# Reshaping a helical minibinder against a SnoaL-like protein

The target is a SnoaL-like domain-containing protein from Pseudomonadota, and the sequence used may be just one domain of it. Every structure and binding outcome here is a computed prediction; none was measured.

Target sequence: MDKEEIRKIFSLLLVDHNPEEFFKYCTDDVKFILHPKHVAAGIYDKKSIFNLFEHLAKSFPHWSETIEKIYHDKEERIFITVSRGKSSTIQDLWDVHFLYYNEKNKIYRIEERIDTLHLAEGNIGPRI

Starting binder, 64 residues: SREVLEKLKRFFRDKMIEAFRKILNYLDDDGDDDEYAGAVKALAKLYDFYYDKYDKVSEELKKL

Structure prediction before any mutation:
Amino acid sequence: MDKEEIRKIFSLLLVDHNPEEFFKYCTDDVKFILHPKHVAAGIYDKKSIFNLFEHLAKSFPHWSETIEKIYHDKEERIFITVSRGKSSTIQDLWDVHFLYYNEKNKIYRIEERIDTLHLAEGNIGPRI
Amino acid sequence: SREVLEKLKRFFRDKMIEAFRKILNYLDDDGDDDEYAGAVKALAKLYDFYYDKYDKVSEELKKL
Repeated sequence: MDKEEIRKIFSLLLVDHNPEEFFKYCTDDVKFILHPKHVAAGIYDKKSIFNLFEHLAKSFPHWSETIEKIYHDKEERIFITVSRGKSSTIQDLWDVHFLYYNEKNKIYRIEERIDTLHLAEGNIGPRI
Repeated sequence: SREVLEKLKRFFRDKMIEAFRKILNYLDDDGDDDEYAGAVKALAKLYDFYYDKYDKVSEELKKL
């Protein structure tokens, strides 16, 4: 798996808002770790994160994220993406994702770390 | 004391912000240099470390 493939795959979620298509590239037991151990954070499975994505898509239909940088740790099989989210009221909300994939090129773990200024002010998620 | 805990809370918050901003500084590089993957991973762990400290101080403040 290379950087251009992961950009296309992850954009299914970040740009197209199509979690069902994105899940085809994930293991059945994929885990999402949002904002490591913060207030709105949690460990989500495929079903619970799907419900969250449906809620977010209804609440913030104008949200978009652009992947600005991708780093590839080939030894540990991790892609690290740095993305910029925006909406009509927020210009830049930076987001860092770690995407862990296995030897079959399936994503099994996704960790998110978000711009901490918003976290420190108690503003989480789509307040963007 | 409350004043000491508030100063620590700001310090740990500022360290979290600093770690995240250092990750963003790599955006100014022209290349997709995978050498930076290790540095970005280390900064993410530093972010987690200061977040945990920030969270613990915040819990102590709630007790006051």

The binder lays two helices across the target's strands and neighbouring loops. From helix 1, Phe20, Leu24 and Leu27 gather around target Trp94, while Met16 and Ile17 meet target Thr116. Helix 2 runs past target Tyr71, Ile80 and Phe98, with salt bridges that include binder Lys41 to target Asp73 and Glu76, and binder Asp48 to target Arg113.

All substitutions are in the binder, and each variant is built on and compared with the running best, initially this design.

## 1. M16L/D29K

Binder Met16 rests on target Thr116, and the backbone of loop residue Asp29 hydrogen-bonds to target Lys69. M16L/D29K probably makes no difference to binding, and the starting design stays.

Both new residues only graze those partners, while binder Tyr47 and Asp55 pick up target His35 and Lys37, respectively. The original contacts seem dispensable, or the gains offset them.

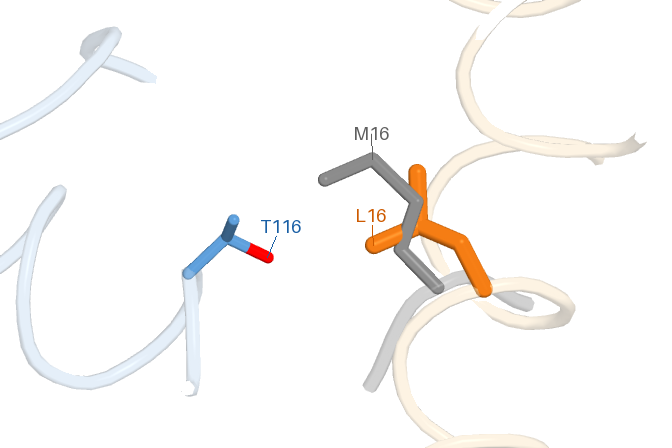
M16L beside target Thr116, with the old side chain gray, the new one orange and target residues blue. Each close-up shows one of several predicted models, with close polar atoms joined by dashes; the text follows the consensus of the predictions, so the two can differ.

## 2. F20L/K41R

Binder Phe20 sits against target Trp94, Val96, Ile114 and Asp115. Binder Lys41 pairs with target Asp73 and Glu76 and touches Ile80 and Phe98. F20L/K41R presumably makes the binder far inferior to the running best, and is dropped.

The complex cannot be modelled reliably, so there are no contacts to read. Arginine keeps the charge but is bulkier, and leucine fills less space than phenylalanine; either could be responsible.

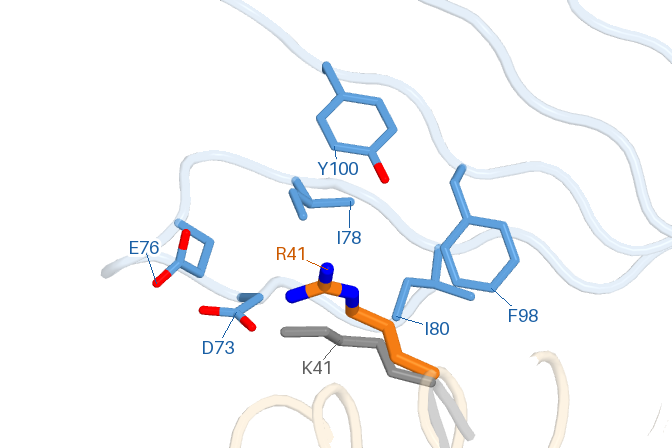
K41R with target Asp73, Glu76, Ile80 and Phe98.

## 3. R13L/A37I

Arg13, in binder helix 1, touches target Ala120, and Ala37, in helix 2, touches target Asp73. With R13L/A37I, recognition of the target is predicted to improve, and this becomes the running best.

Leu13 keeps the alanine contact, a natural one for a nonpolar side chain. Ile37 now reaches target Tyr71, His72 and Ile80 as well as Asp73. Filling that space plausibly helps, though the two substitutions share the credit.

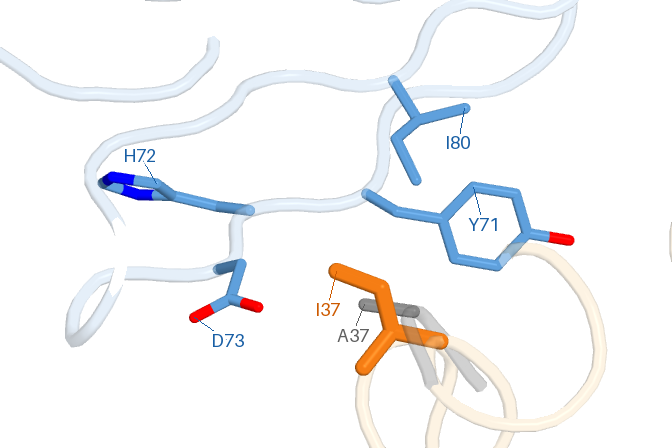
A37I with target Tyr71, His72, Asp73 and Ile80.

## 4. I17S/Y51A

Binder Ile17 contacts target Thr116 and Leu117. Binder Tyr51 lies along target Pro36 and Lys37, hydrogen-bonding to the latter's backbone. With I17S/Y51A, the binder's modelled hold tightens, and both are carried forward.

Ser17 still touches target Leu117 and makes a backbone hydrogen bond to Thr116, while Ala51 has no lasting contact. Binder Leu13 gains target Thr116, and binder Asp55 gains target Pro36. Perhaps losing bulk lets the helices settle better.

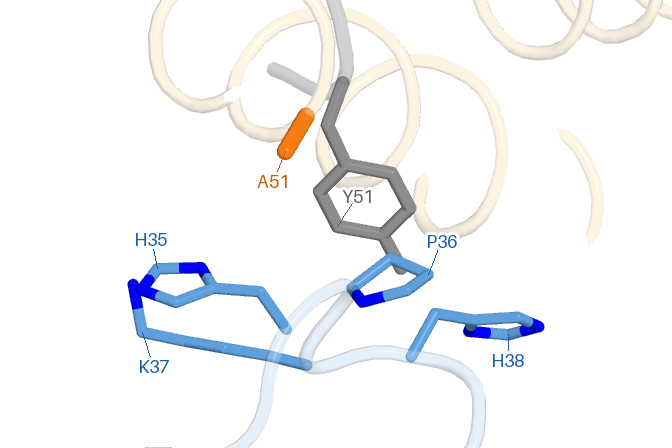
Y51A beside target His35, Pro36, Lys37 and His38.

## 5. L27G/D55E

Binder Leu27 covers target Lys69, Val82 and Trp94. Binder Asp55 lies against target Pro36 and Lys37 and hydrogen-bonds to the backbone of Lys37 and His38. L27G/D55E probably impairs binding and is not kept.

Gly27 merely brushes target Tyr71, and the longer Glu55 loses the hydrogen bonds. Glycine both uncovers a hydrophobic patch and tends to destabilise helices, which makes it a reasonable suspect, though it is not isolated here.

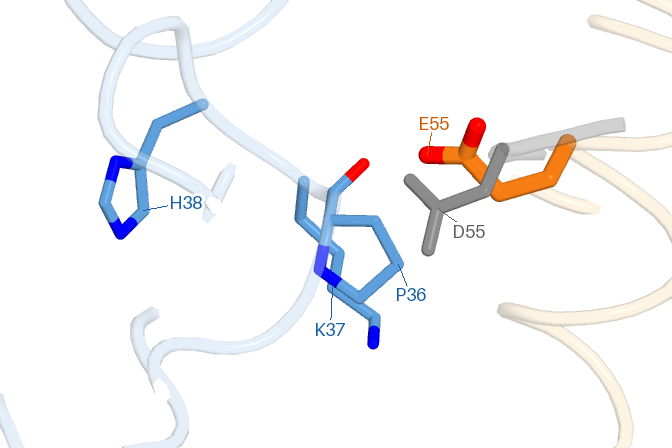
D55E beside target Pro36, Lys37 and His38.

## 6. Y47K

Binder Tyr47 leans on target Arg113 and hydrogen-bonds to the backbone of Ile114. Y47K presumably leaves the binder on par with the running best, so tyrosine stays.

Lys47 preserves that hydrogen bond and adds one to target Thr116. A long side chain ending in a donor seems to do as well as the ring.

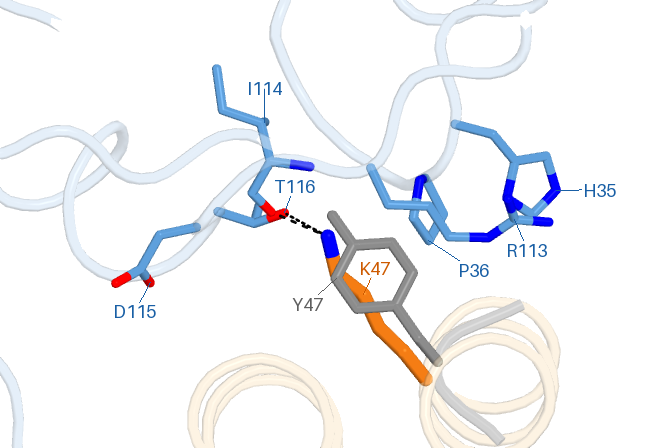
Y47K with target Arg113, Ile114, Asp115 and Thr116.

## 7. L24A/K41D

Binder Leu24 rests on target Trp94, and binder Lys41 bridges target Asp73 and Glu76 while touching Phe98. Should L24A/K41D be made, recognition is expected to deteriorate sharply, so it is set aside.

No trustworthy arrangement of the complex emerges. Aspartate would face two target carboxylates, and alanine would leave the tryptophan less covered. Both variants that replace Lys41 fare very poorly, but each carries a second substitution.

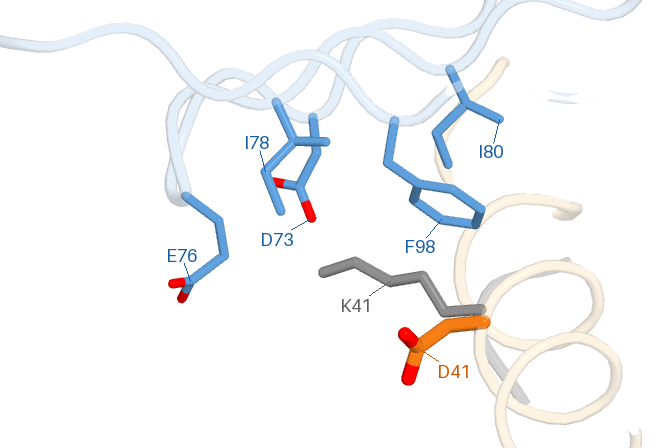
K41D with target Asp73, Glu76, Ile80 and Phe98.

## 8. I37N/D55V

Binder Ile37 spans target Tyr71, His72, Asp73 and Ile80, while binder Asp55 engages the target loop from Pro36 to His38. With I37N/D55V, the predicted hold loosens greatly, and the running best stands.

Asn37 retains only target Asp73, and Val55, whose side chain cannot hydrogen-bond, just skims target Pro36. Binder Leu27 and Val40 also lose target Trp94 and Tyr71, respectively. The result fits a preference for nonpolar bulk at position 37, although valine, a poor helix former, may contribute.

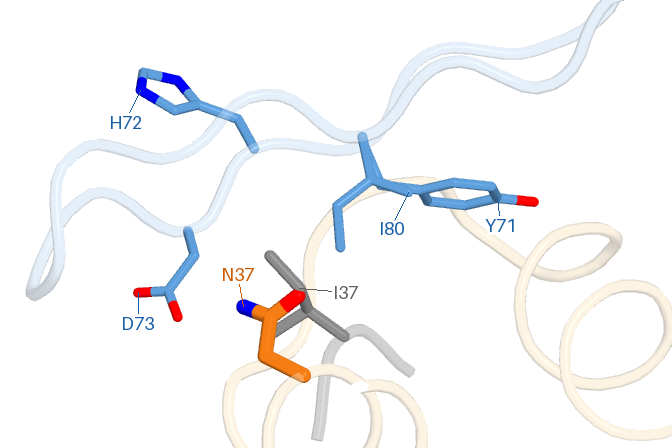
I37N with target Tyr71, His72, Asp73 and Ile80.

## 9. D48S

Binder Asp48, in helix 2, forms a salt bridge with target Arg113. D48S probably impairs binding, and the aspartate is retained.

Ser48 still hydrogen-bonds to the arginine, and the backbone of binder Ala44 adds another bond to it. Apparently these neutral interactions cannot replace the charge pair.

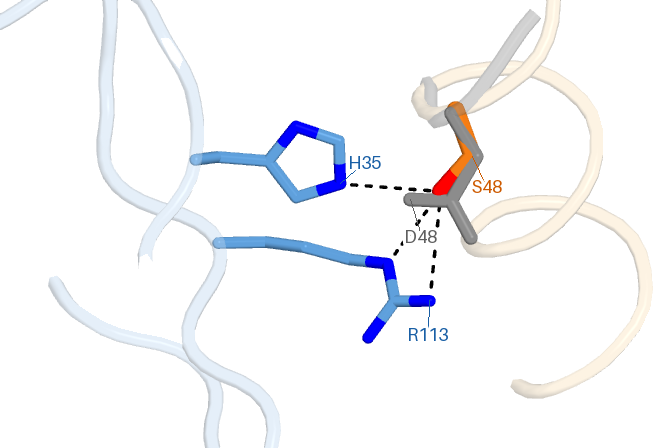
D48S with target His35 and Arg113.

## 10. L24M

Binder Leu24, in helix 1, sits against target Trp94. L24M presumably makes the binder inferior to the running best, and is discarded.

Met24 keeps the tryptophan and also reaches target Val82, so the contacts do not explain the decline. One possibility is that flexible methionine costs more to fix in place than leucine.

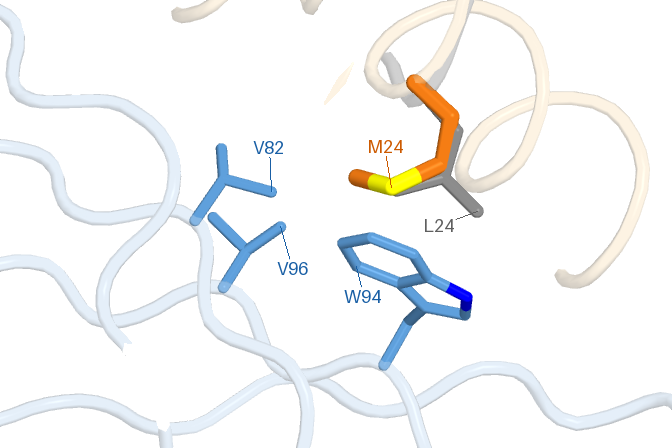
L24M with target Val82, Trp94 and Val96.

## 11. I23L/L27E

Binder Ile23 lies at the fringe of target Val82 and Val96, and binder Leu27 contacts target Lys69, Val82 and Trp94. Should I23L/L27E be made, predicted recognition deteriorates, so neither is adopted.

Leu23 meets target Val96 more fully, but Glu27 finds no stable partner, even in target Lys69. As with glycine, the likely cost is taking leucine off the hydrophobic patch.

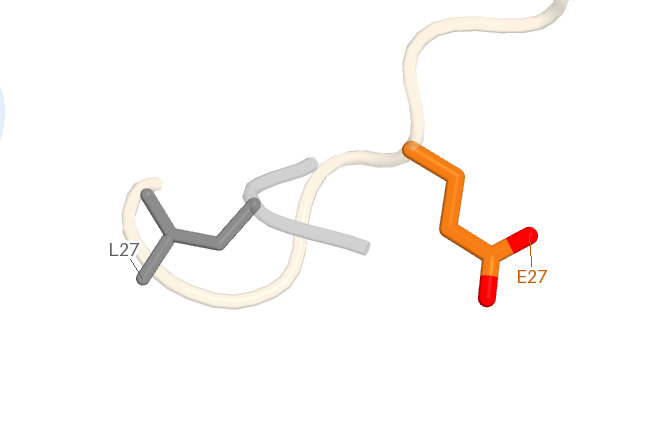
L27E, with the old binder overlaid on the new pose and no target residue near enough to draw.

## 12. F20I

Binder Phe20 now contacts target Trp94, Asp95, Val96, Ile114 and Asp115. With F20I, the computed hold tightens, giving a new running best.

Ile20 lies against target Val96, Arg113 and Asp115, giving up the tryptophan. Elsewhere, binder Arg10, Tyr36 and Tyr47 gain target Ala120, Tyr71 and Ile114, respectively, while binder Ile37 loses target His72 and Ile80. The smaller branched residue may let the binder reseat. A ring is evidently unnecessary here, which shifts suspicion in variant 2 toward K41R, although leucine and isoleucine differ in shape.

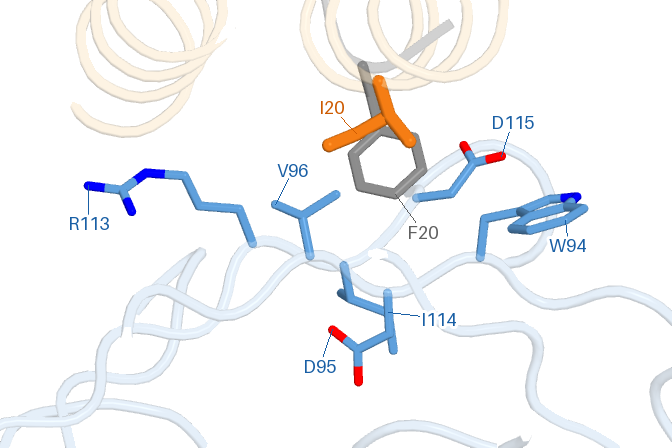
F20I with target Trp94, Val96, Arg113, Ile114 and Asp115.

## 13. D48N

Binder Asp48 is still paired with target Arg113. D48N probably impairs binding and is not carried forward.

Asn48 offers only a hydrogen bond to the arginine, and binder Asp33 loses target Tyr71 and His72. Because asparagine nearly matches aspartate in size, this points to the negative charge as the useful feature.

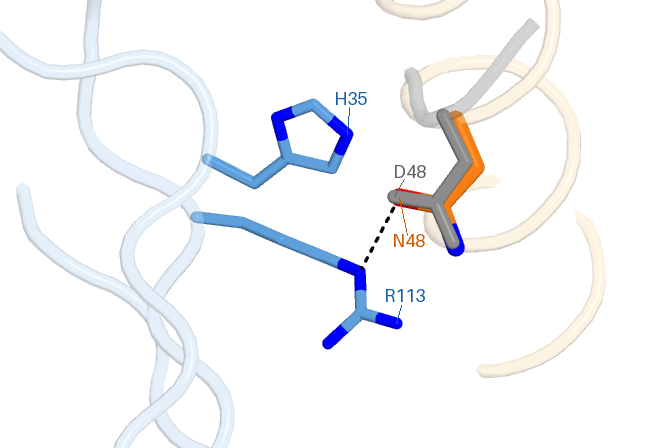
D48N with target His35 and Arg113.

## 14. D55Q/E59N

Late in helix 2, binder Asp55 and Glu59 both touch target His38, with Asp55 also hydrogen-bonding to its backbone. D55Q/E59N presumably leaves the binder level with the running best, which stays in place.

Gln55 only grazes target Pro36, and Asn59 has no persistent contact. These loop interactions appear expendable, suggesting that the declines in variants 5 and 8 owe more to positions 27 and 37.

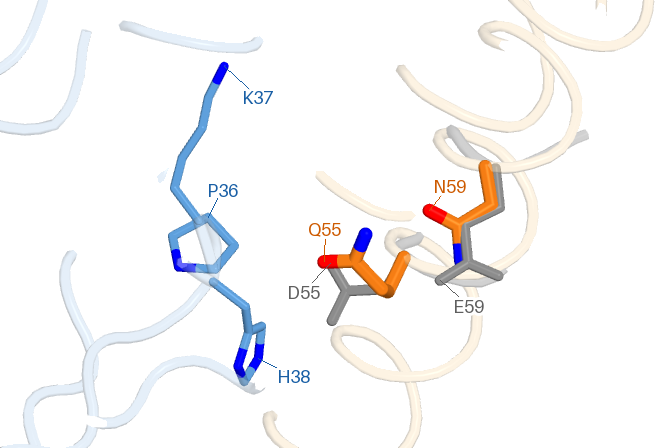
D55Q/E59N beside target Pro36, Lys37 and His38.

## 15. D48A/S58G

Binder Asp48 holds target Arg113, and binder Ser58 touches target His38. With D48A/S58G, recognition is expected to deteriorate, and the pair is dropped.

Both new residues are left with marginal contact, and binder Ala44 loses the arginine too. Removing the salt bridge could account for this, as with serine and asparagine, though glycine may also weaken the helix.

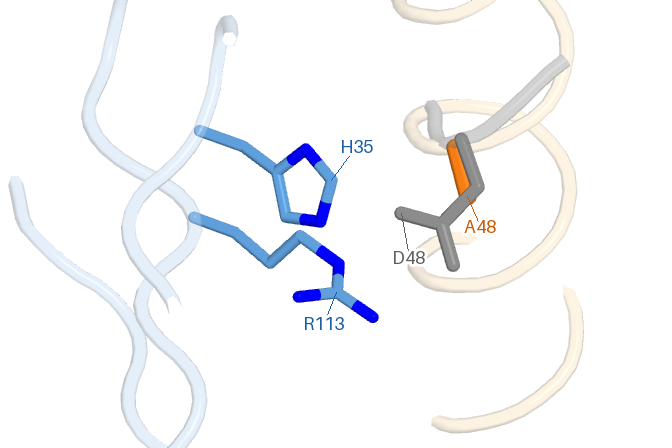
D48A with target His35 and Arg113.

## 16. A44R/Y54R

Binder Ala44 sits against target Phe98 and Arg113, and binder Tyr54 against target Pro36 and Val39. With A44R/Y54R, the modelled hold is essentially unchanged, and so is the running best.

Arg44 keeps both contacts and adds a hydrogen bond to target Tyr100 and a salt bridge to Glu111, but brings its positive charge close to Arg113. Arg54 hydrogen-bonds to the backbone of target Lys37. Repulsion and lost contacts, such as binder Ile20 with target Val96, may cancel the gains.

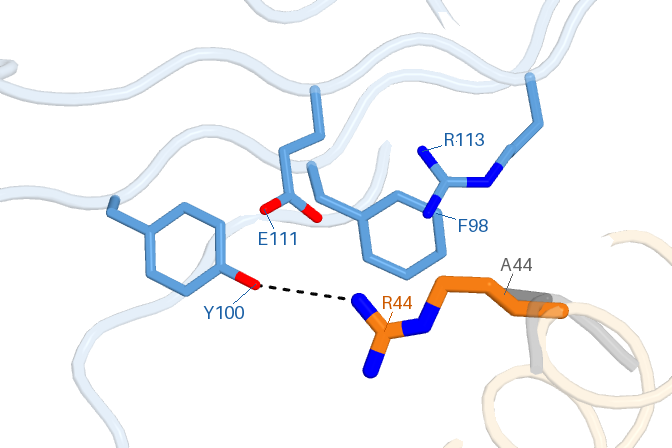
A44R with target Phe98, Tyr100, Glu111 and Arg113.

## 17. D14F/D29Y

Binder Asp14 scarcely reaches target Ala120, and binder Asp29 bonds through its backbone to target Lys69. D14F/D29Y probably impairs binding and is left behind.

Tyr29 keeps the backbone bond, and Phe14 finds target Leu117, but binder Arg10 and Leu13 both lose target Ala120. The new ring at position 14 may nudge helix 1 aside, though the cause remains uncertain.

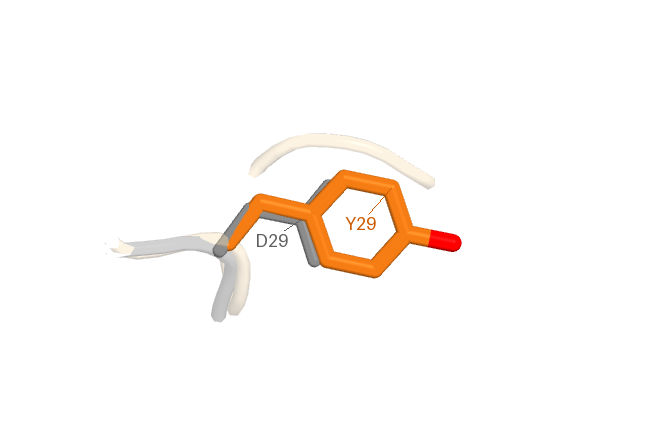
D29Y, with no target residue near enough to draw.

## 18. R21H/Y26H

Binder Arg21 now forms a salt bridge with target Asp115, while binder Tyr26 brushes target Tyr71. R21H/Y26H presumably makes the binder inferior to the running best, and is not retained.

His21 manages only a hydrogen bond to the aspartate, and His26 remains peripheral. Helix 1 also loses contacts with target Ala120 and the bond from binder Ser17 to target Thr116. Histidine is shorter and mostly neutral, so the missing charge pair is a plausible cause.

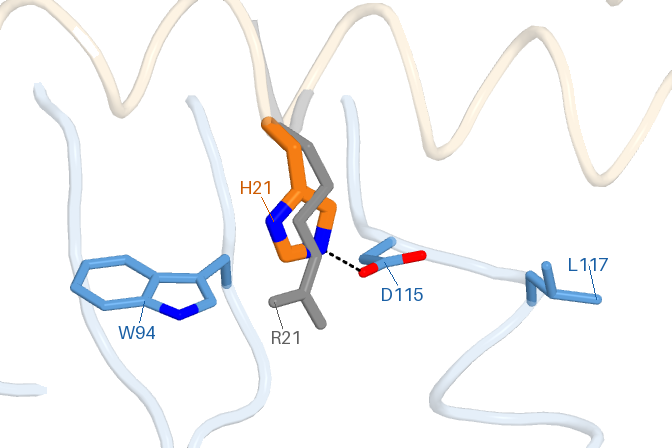
R21H with target Trp94, Asp115 and Leu117.

## 19. D32E/V40I

Asp32, in the binder's loop, now has no consistent partner, and binder Val40 rests on target Tyr71 and Ile80. Should D32E/V40I be made, recognition is predicted to improve, and both are kept.

Glu32 remains unengaged and Ile40 has the same partners as valine, while a few contacts elsewhere disappear, including binder Asp29 with target Lys69. The contacts offer no clear explanation. Isoleucine's extra carbon may fill the site more snugly, and it suits a helix better than valine.

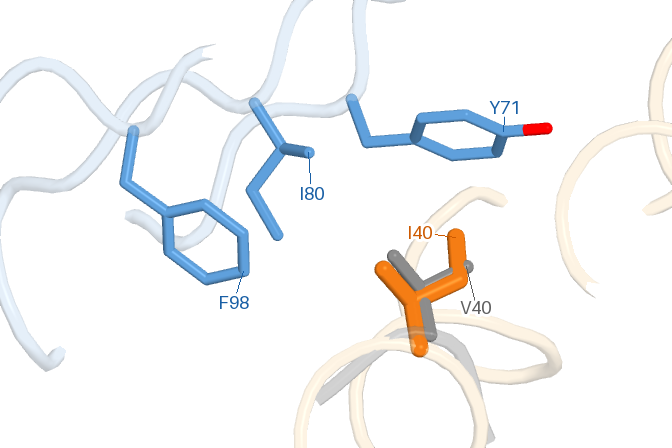
V40I with target Tyr71, Ile80 and Phe98.

## The resulting design

The best design overall carries R13L/I17S/F20I/D32E/A37I/V40I/Y51A. It is predicted to bind far better than the start, with a confidently modelled interface.

Final sequence: SREVLEKLKRFFLDKMSEAIRKILNYLDDDGEDDEYIGAIKALAKLYDFYADKYDKVSEELKKL

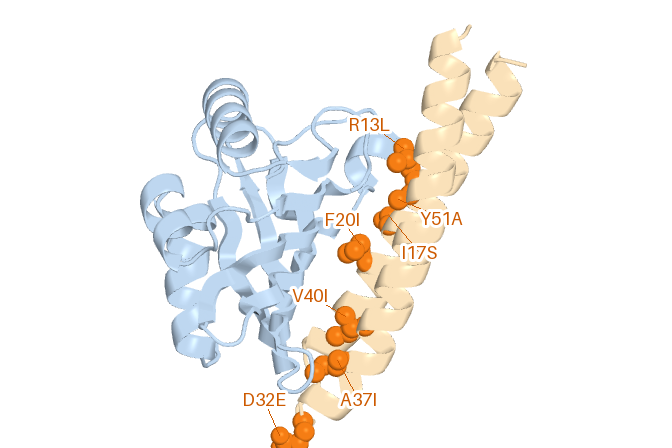
The final complex, with the target pale blue, the binder pale orange and side chains that differ from the start as orange spheres.

## What this target wants

The predictions favor aliphatic side chains over the target's strands. On binder helix 1, that means isoleucine at 20 against target Val96, and leucines at 24 and 27 against target Trp94. On helix 2, they favor isoleucines at 37 and 40, around target Tyr71, Asp73 and Ile80. Leucine at 13 and small residues at 17 and 51 also belong to the favored design, though among the retained substitutions only F20I was tested alone.

Charge pairs frame this core. The best supported is binder Asp48 with target Arg113. Binder Lys41 with target Asp73, and binder Arg21 with target Asp115, also look worth preserving, on evidence from paired substitutions. Binder position 47 accepts tyrosine or lysine, each hydrogen-bonding to the backbone of target Ile114, and the contacts from positions 55 and 59 appear more forgiving.

The predictions argue against neutralising Asp48 or putting methionine at 24 and, less directly, against replacing Lys41, stripping or charging position 27, or making position 37 polar. They also give no reason to pursue extra contacts for their own sake: Met24 and Arg44 each touch more of the target without a predicted gain in binding.